Interviewer: The target is small ribosomal subunit protein uS8: MPVTDPIADMFTRIRNATRVHAPAVEMPASKQKVAIAELLRNEGFITSFETKDLGTPDQKMRIVLRYGSKGEQVIQGIKRASRPGLRVYRSAKKVPRIYGGLGIAIVSTSRGLMTDRQARTSQTGGEVMGYVW

The starting binder is an antibody Fv: VH: EVQLVQSGAEVKKPGSSVKVSCKASGGIFRYYDISWVRQAPGQGLEWMGGIDPEDGTTNYAQKFQGRVTITADESTSTAYMELSSLRSEDTAVYYCARGLALDPLSIMSWGQGTLVTVSS VL: NFMLTQPHSVSESPGKTVTISCTRSSGNIRREGVYWYQQRPGSAPTTVIYRDTFRPSGVPDRFSGSIDSSSNSASLTISGLKTEDEADYYCQSSEIDIPYIVFGGGTKLTVL

A model of the two together, with the target as the first chain:
Amino acid sequence: MPVTDPIADMFTRIRNATRVHAPAVEMPASKQKVAIAELLRNEGFITSFETKDLGTPDQKMRIVLRYGSKGEQVIQGIKRASRPGLRVYRSAKKVPRIYGGLGIAIVSTSRGLMTDRQARTSQTGGEVMGYVW
Amino acid sequence: EVQLVQSGAEVKKPGSSVKVSCKASGGIFRYYDISWVRQAPGQGLEWMGGIDPEDGTTNYAQKFQGRVTITADESTSTAYMELSSLRSEDTAVYYCARGLALDPLSIMSWGQGTLVTVSS
Amino acid sequence: NFMLTQPHSVSESPGKTVTISCTRSSGNIRREGVYWYQQRPGSAPTTVIYRDTFRPSGVPDRFSGSIDSSSNSASLTISGLKTEDEADYYCQSSEIDIPYIVFGGGTKLTVL
Repeated sequence: MPVTDPIADMFTRIRNATRVHAPAVEMPASKQKVAIAELLRNEGFITSFETKDLGTPDQKMRIVLRYGSKGEQVIQGIKRASRPGLRVYRSAKKVPRIYGGLGIAIVSTSRGLMTDRQARTSQTGGEVMGYVW
Repeated sequence: EVQLVQSGAEVKKPGSSVKVSCKASGGIFRYYDISWVRQAPGQGLEWMGGIDPEDGTTNYAQKFQGRVTITADESTSTAYMELSSLRSEDTAVYYCARGLALDPLSIMSWGQGTLVTVSS
Repeated sequence: NFMLTQPHSVSESPGKTVTISCTRSSGNIRREGVYWYQQRPGSAPTTVIYRDTFRPSGVPDRFSGSIDSSSNSASLTISGLKTEDEADYYCQSSEIDIPYIVFGGGTKLTVL
């Protein structure tokens, strides 16, 4: 059965792996998933990511999860906001802030993926892909 | 880890062409735009153009339109820049650079540079 | 077509803070975004700031970027200046609607 929302699948795999303190999680690669991983790494939510199985059109990617020095989960939660067939769009002023002070929204814009703060600073609206805290 | 490895230095005569290669490793080649940037001795950085390897779409700076051709070969993970009708002012270090996925016109990783010297 | 204007040179003492400006002649620098590159003599450039304010992995947090919409400008700020920061610094912006990249003229930072 094909995955109907690959980004929701990505978030679920990350959430499940974090809950069991797995060192890494694997999934089929896509340009959009790689862009999300880049944003998560740059925001400090994951350690790194890499691609595997070079030479095939459906390559895999591996995300190295991040934990504190005492094993604390860095990702507390990750949630899908938009989905295929029902998109959630916000103007720059309406991009939600994540209460609790430490979370981000992932916003897809014409300038690439941004956090909620980046989108507000750039005055760029877009599709809210999800939230990470 | 992203790495961009460029072909070696070249010495060319005026009126000839040069083709510089840029082999990318680390990541899926077609996911990232490749830009070419040059730097003449003692000068600043100058964008020449770029390519989206996924569909082959190119964009060239006006100054180089008609003299530069940028191509990409996904099977070898290599981008190429060819500059024709060389003149002495084309003497420069030529860099390839790679951006972030889904971030058009970004530049994050740089090749080591290729010196092209145009002299008689 | 647009230009990015940077000061030719700046200097400051170790431990102090320096700010390098980058002014865009037309369009909206906030919408188009700004990147910053460091180039030490004889070396390829390296990215120190992407998308206005963000640091790639491995770039010290004493490097920061900002945008001032009222002057259509960006700034690179380096605090706790070290002698290893002595380099040329370039800003970069673009035109997303007609894909095109422009670099600033570069700023030579001297640490005295």

Where do they meet?

Designer: Every structure and outcome here is computed, with no experiment behind it. HC and LC mark the binder's heavy and light chains, each numbered sequentially. HC loops lie against the target helix running through K31, V34, A35 and E38. The LC reaches target N42, R111, Q118 and T121 to Q123.

Interviewer: How does LC Y50K/D52E fare?

Designer: LC Y50, a framework residue, packs against and hydrogen-bonds to target N42, while LC D52 grazes target S122. Predicted affinity falls. No reliable pose emerges, so blaming the lost tyrosine contact is only an inference.

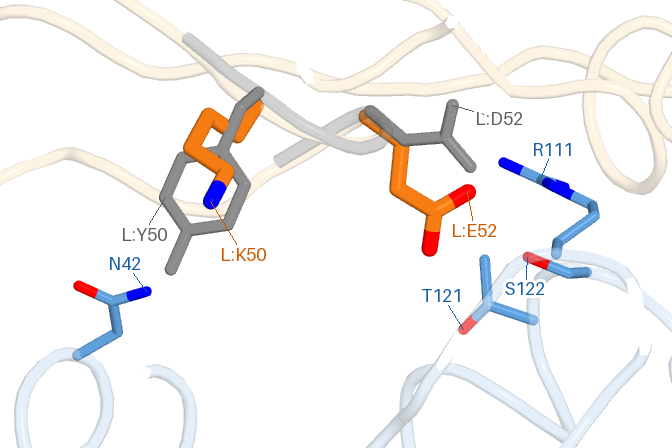
LC Y50K/D52E overlaid on the earlier pose near target N42, R111, T121 and S122, with old side chains gray, new ones orange and target residues blue. These views use one predicted model apiece and draw its polar contacts as dashes; only those that persist from model to model count as bonds in the text.

Interviewer: What about HC Y31V with LC E32D?

Designer: HC Y31 in CDR-H1 rests on target S30, K31 and V34, and LC E32 in CDR-L1 brushes target R111. The calculation disfavors the variant and cannot place it confidently. Valine may cover too little of that surface.

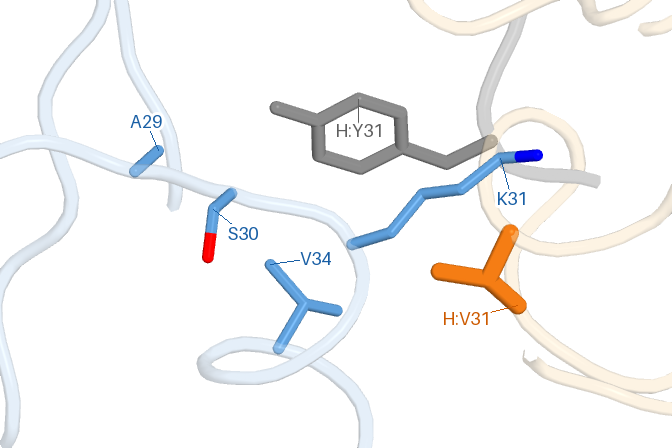
HC Y31V beside target A29, S30, K31 and V34.

Interviewer: And HC L105F with LC E32A?

Designer: HC L105 in CDR-H3 has no stable contact, and LC E32 only skims target R111. Predicted affinity rises, making this the incumbent, the design that later variants build on. HC F105 packs against target R111, the backbones of LC A32 and I96 hydrogen-bond to that arginine, and HC Y32 bonds to target E38. An aromatic face suits arginine, and alanine may make room, but their effects are not separated.

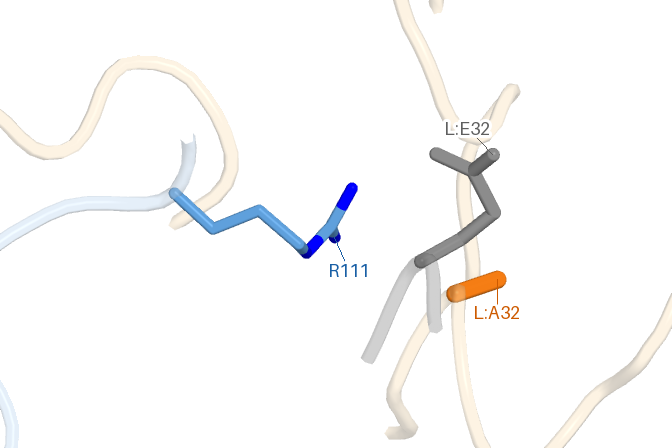
LC E32A beside target R111.

Interviewer: What does HC A101K with LC R30Y do?

Designer: HC A101 touches target A35 and bonds through its backbone to target E38. LC R30 lies along target T121 to Q123, bonding to the T121 backbone. Predicted affinity falls sharply, with no dependable pose. Lysine may crowd the helix.

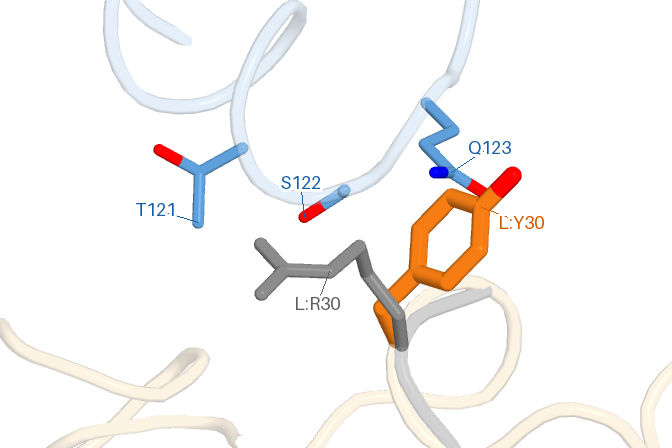
LC R30Y overlaid on the earlier pose near target T121, S122 and Q123.

Interviewer: How about HC L100Q/L102Y?

Designer: HC L100 leans on target E38, and HC L102 on target K31, Q32 and A35. The pair is strongly disfavored by the calculation. Packing against the helix may be disturbed, but without a trustworthy pose neither substitution can be singled out.

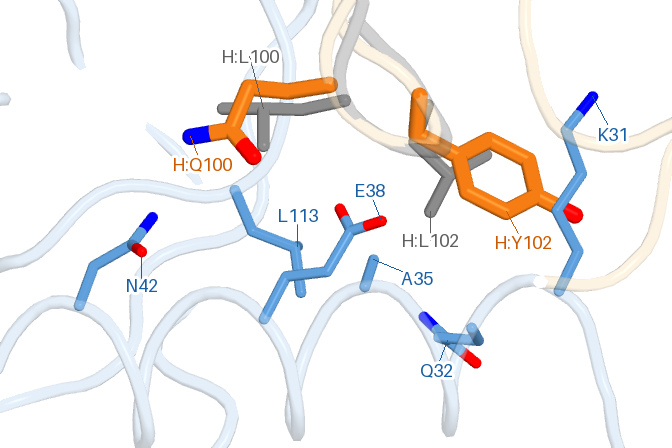
HC L100Q/L102Y overlaid on the earlier pose near target K31, Q32, A35 and E38.

Interviewer: And HC L100E/F105Q?

Designer: These residues pack against target E38 and R111, respectively. Predicted affinity is far lower, and the placement is uncertain. Glutamate could repel target E38, while glutamine removes the ring beside the arginine.

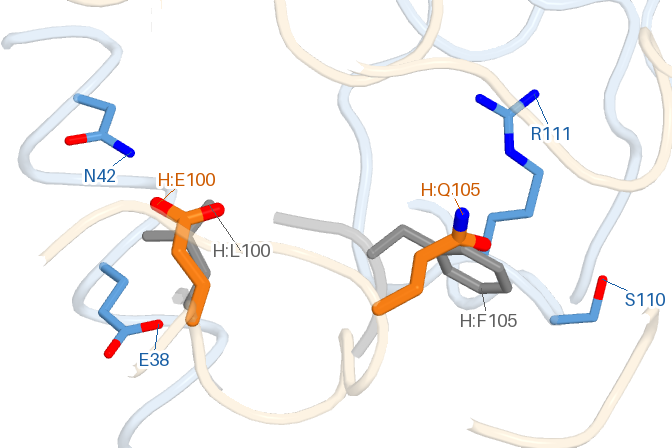
HC L100E/F105Q near target E38, N42, S110 and R111.

Interviewer: What comes of HC D33P with LC T53D?

Designer: Neither original residue touches the target consistently. The calculation favors this variant, which becomes the incumbent. LC D53 in CDR-L2 forms a salt bridge with target R117, a plausible source of the gain. HC P33 makes no steady contact but might reshape its loop. HC D52 gains a salt bridge to target K31, and HC Y32 trades its bond to target E38 for packing against V34.

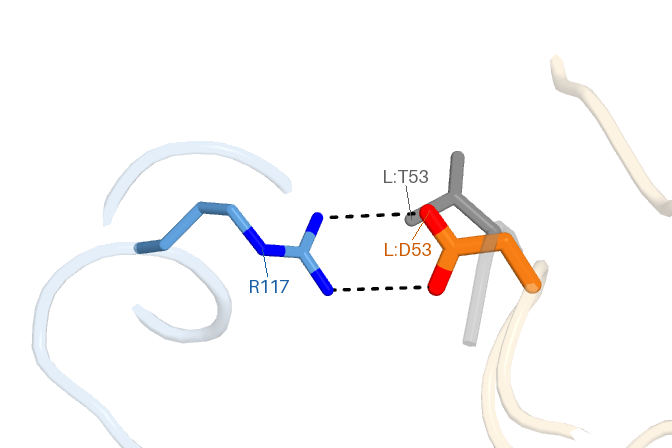
LC T53D beside target R117.

Interviewer: What of HC R30G/A101H?

Designer: HC R30 hydrogen-bonds to target Q59, and HC A101 sits against target A35 and E38. Predicted affinity falls steeply, leaving no credible pose. As with lysine, histidine may be too large for the alanine's place.

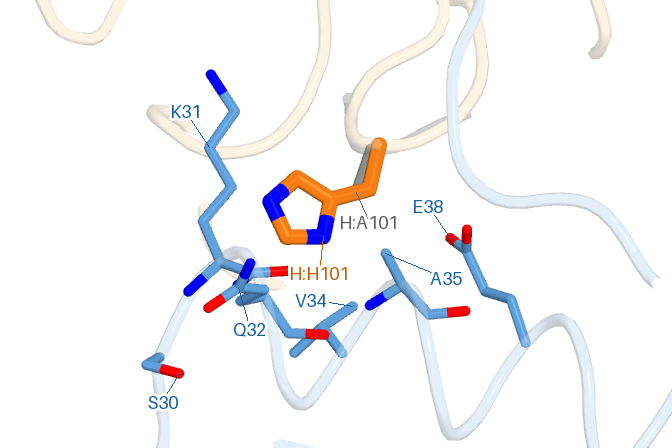
HC A101H overlaid on the earlier pose near target K31, V34, A35 and E38.

Interviewer: And LC N28Y/R30S?

Designer: LC N28 bonds to target Q123, and LC R30 spans target T121 to Q123. Predicted affinity is essentially unchanged, so the incumbent stays. The tyrosine finds no lasting partner and the serine only grazes target T121 and S122, suggesting that the original contacts contribute little.

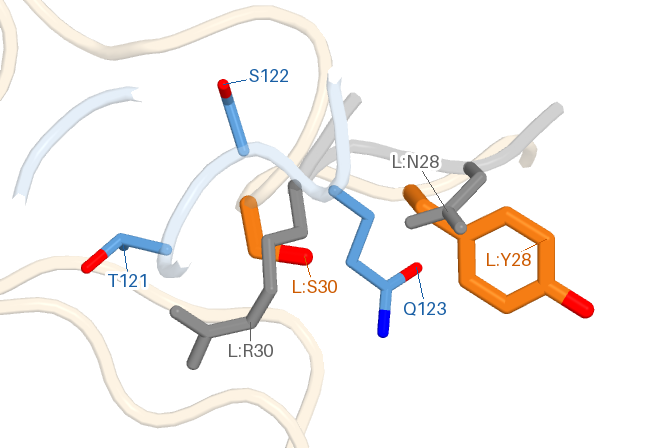
LC N28Y/R30S near target T121, S122 and Q123.

Interviewer: How does LC A32D/F54R compare?

Designer: The LC A32 backbone bonds to target R111, and LC F54 rests on target Q118. Predicted affinity is lower. LC D32 keeps the backbone bond, while LC R54 pairs with target E43 but approaches the positive R117. That repulsion, with lost contacts from LC R30 and R51, may outweigh the new interactions.

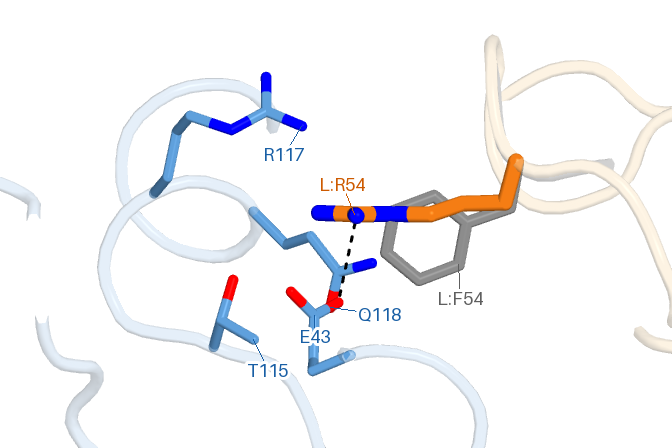
LC F54R near target E43, T115, R117 and Q118.

Interviewer: What about HC L102Y with LC R30I?

Designer: HC L102 contacts target K31, Q32 and A35, and LC R30 still spans target T121 to Q123. Predicted affinity is higher, giving a new incumbent. HC Y102 packs against target A35, E38, L39 and L113, hydrogen-bonds to N42, and uses its backbone to bond to E38 and the L113 backbone. LC I30 rests on target S122 and Q123, and HC P104 now meets target R111.

Tyrosine seems to suit this partly hydrophobic, partly polar patch. Its earlier showing alongside HC L100Q may therefore reflect the glutamine, though the backgrounds also differ.

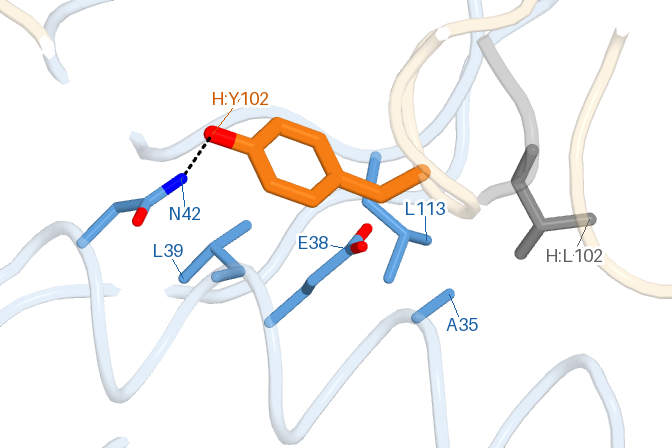
HC L102Y near target A35, E38, L39, N42 and L113, with the old binder overlaid on the new pose.

Interviewer: And HC Y102G with LC I30S?

Designer: The tyrosine links the target's helix to its L113 strand, and the isoleucine touches target S122 and Q123. The calculation disfavors the change. Both replacements make only glancing contacts, and HC P104 leaves target R111. Since LC S30 is tolerated in an earlier variant, the missing tyrosine is the likelier cause.

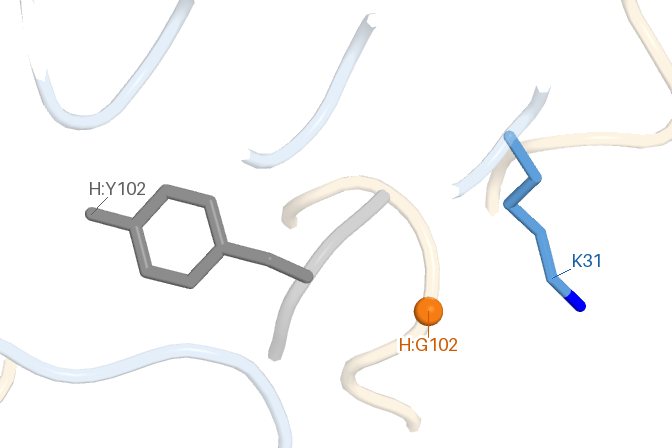
HC Y102G near target K31, with the old binder overlaid on the new pose.

Interviewer: What does HC F105Y with LC A32S give?

Designer: Both originals engage target R111, by ring and backbone respectively. Predicted affinity falls. Both interactions persist with the added hydroxyls, so the contacts do not explain the result.

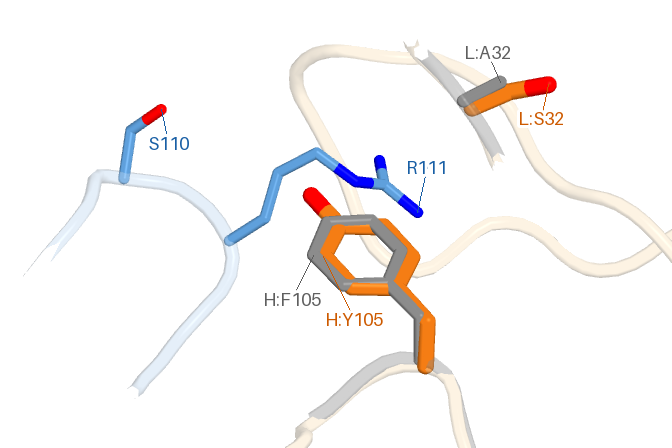
HC F105Y and LC A32S near target S110 and R111.

Interviewer: How about HC A101Y with LC A32D?

Designer: The HC alanine meets target A35 and E38, and the LC alanine bonds to target R111. Predicted affinity is much lower, with no settled pose. This again fits a shortage of room at HC 101, although the aspartate may contribute.

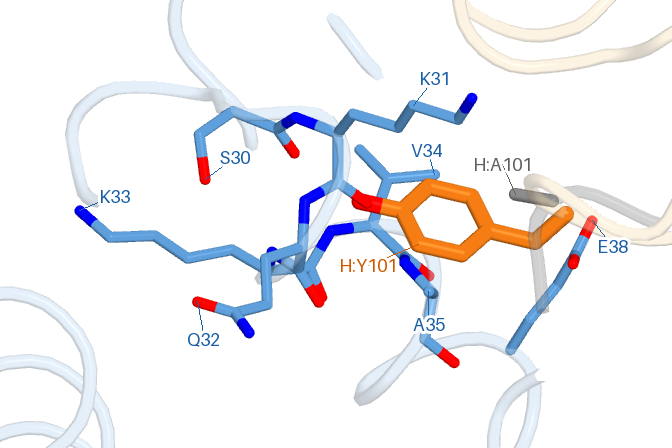
HC A101Y overlaid on the earlier pose near target K31, V34, A35 and E38.

Interviewer: And HC F105S with LC R31G?

Designer: HC F105 lies against target R111, which also bonds to the LC R31 backbone. The calculation strongly disfavors this variant. Glycine preserves that bond, but serine loses contact. LC S94 and E95 lose their bonds to target R111, as does HC Y102 to target E38. The ring may help organize this network, or glycine may loosen its loop.

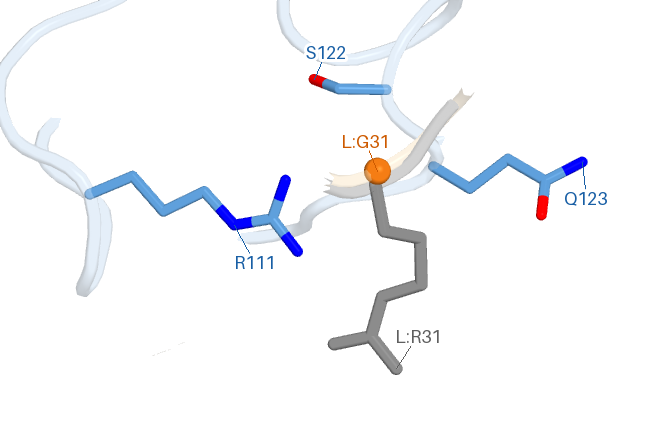
LC R31G near target R111, S122 and Q123.

Interviewer: What happens with HC L100Y/F105G?

Designer: The leucine packs against target E38, the phenylalanine against target R111. Predicted affinity falls a long way. HC Y100 keeps its contact and adds a bond to target N42, but HC G105 has no steady partner, and HC P104, LC R51 and LC E95 lose packing or bonds to target R111. Those losses probably dominate.

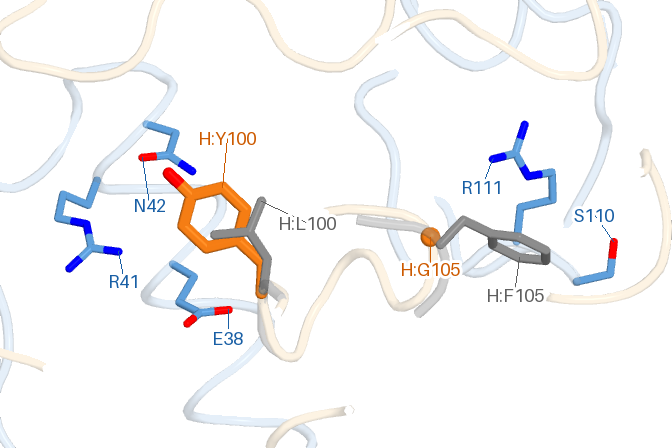
HC L100Y/F105G near target E38, R41, N42, S110 and R111.

Interviewer: And HC R30S with LC E95Q?

Designer: HC R30 bonds to target Q59, and the backbone of LC E95 in CDR-L3 bonds to target R111. Predicted affinity holds about level, and the incumbent remains. Glutamine keeps the backbone bond. Serine loses target Q59, perhaps offset by HC I28 reaching target L54 and HC Y31 bonding to the target S30 backbone.

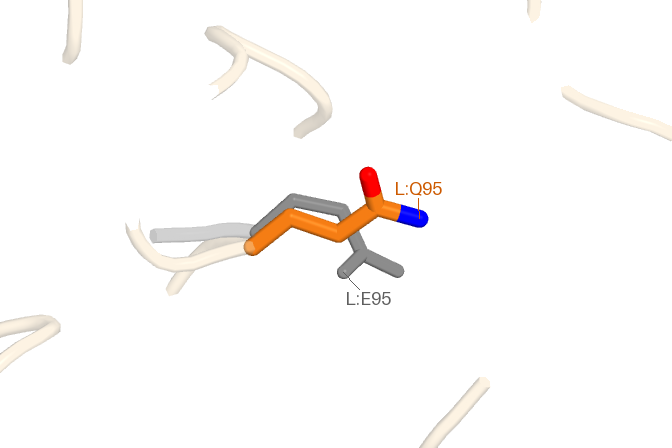
LC E95Q, with no target residue close enough to draw.

Interviewer: Which design stands best overall?

Designer: The one carrying HC D33P/L102Y/L105F and LC R30I/E32A/T53D: VH: EVQLVQSGAEVKKPGSSVKVSCKASGGIFRYYPISWVRQAPGQGLEWMGGIDPEDGTTNYAQKFQGRVTITADESTSTAYMELSSLRSEDTAVYYCARGLAYDPFSIMSWGQGTLVTVSS VL: NFMLTQPHSVSESPGKTVTISCTRSSGNIIRAGVYWYQQRPGSAPTTVIYRDDFRPSGVPDRFSGSIDSSSNSASLTISGLKTEDEADYYCQSSEIDIPYIVFGGGTKLTVL

Its predicted affinity is far higher than the starting design's, with moderate confidence in the modelled interface.

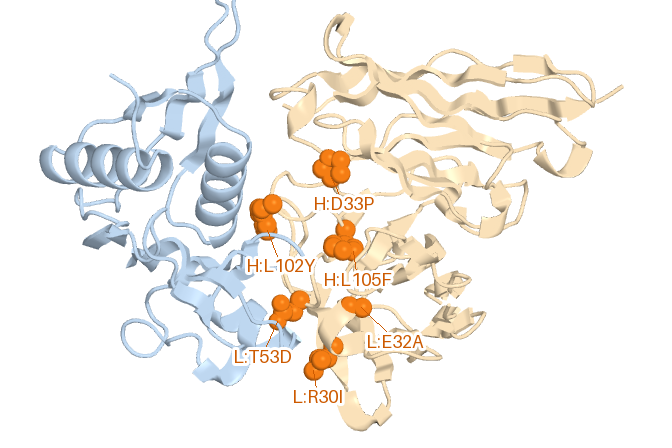
The final complex, with the target pale blue, the binder pale orange and side chains that differ from the start as orange spheres.

Interviewer: What does this target want from a binder?

Designer: The predictions favor a CDR-H3 that engages both the target's helix and its R111 loop. That means leucine at HC 100, a small alanine at HC 101, tyrosine at HC 102 reaching target L39, N42 and L113, and phenylalanine at HC 105 against target R111. LC backbones also bond to that arginine, with alanine the apparent preference at LC 32. Around this core, the favored designs keep aromatics at HC 31, LC 50 and LC 54, and set acidic residues opposite target K31 and R117. HC 30, LC 28 and LC 30 look more forgiving.

Because the substitutions come in pairs, these individual preferences are inferences. With that caution, the predictions argue against bulk at HC 101, small or polar replacements at HC 105, aspartate at LC 32, and positive charge beside target R117.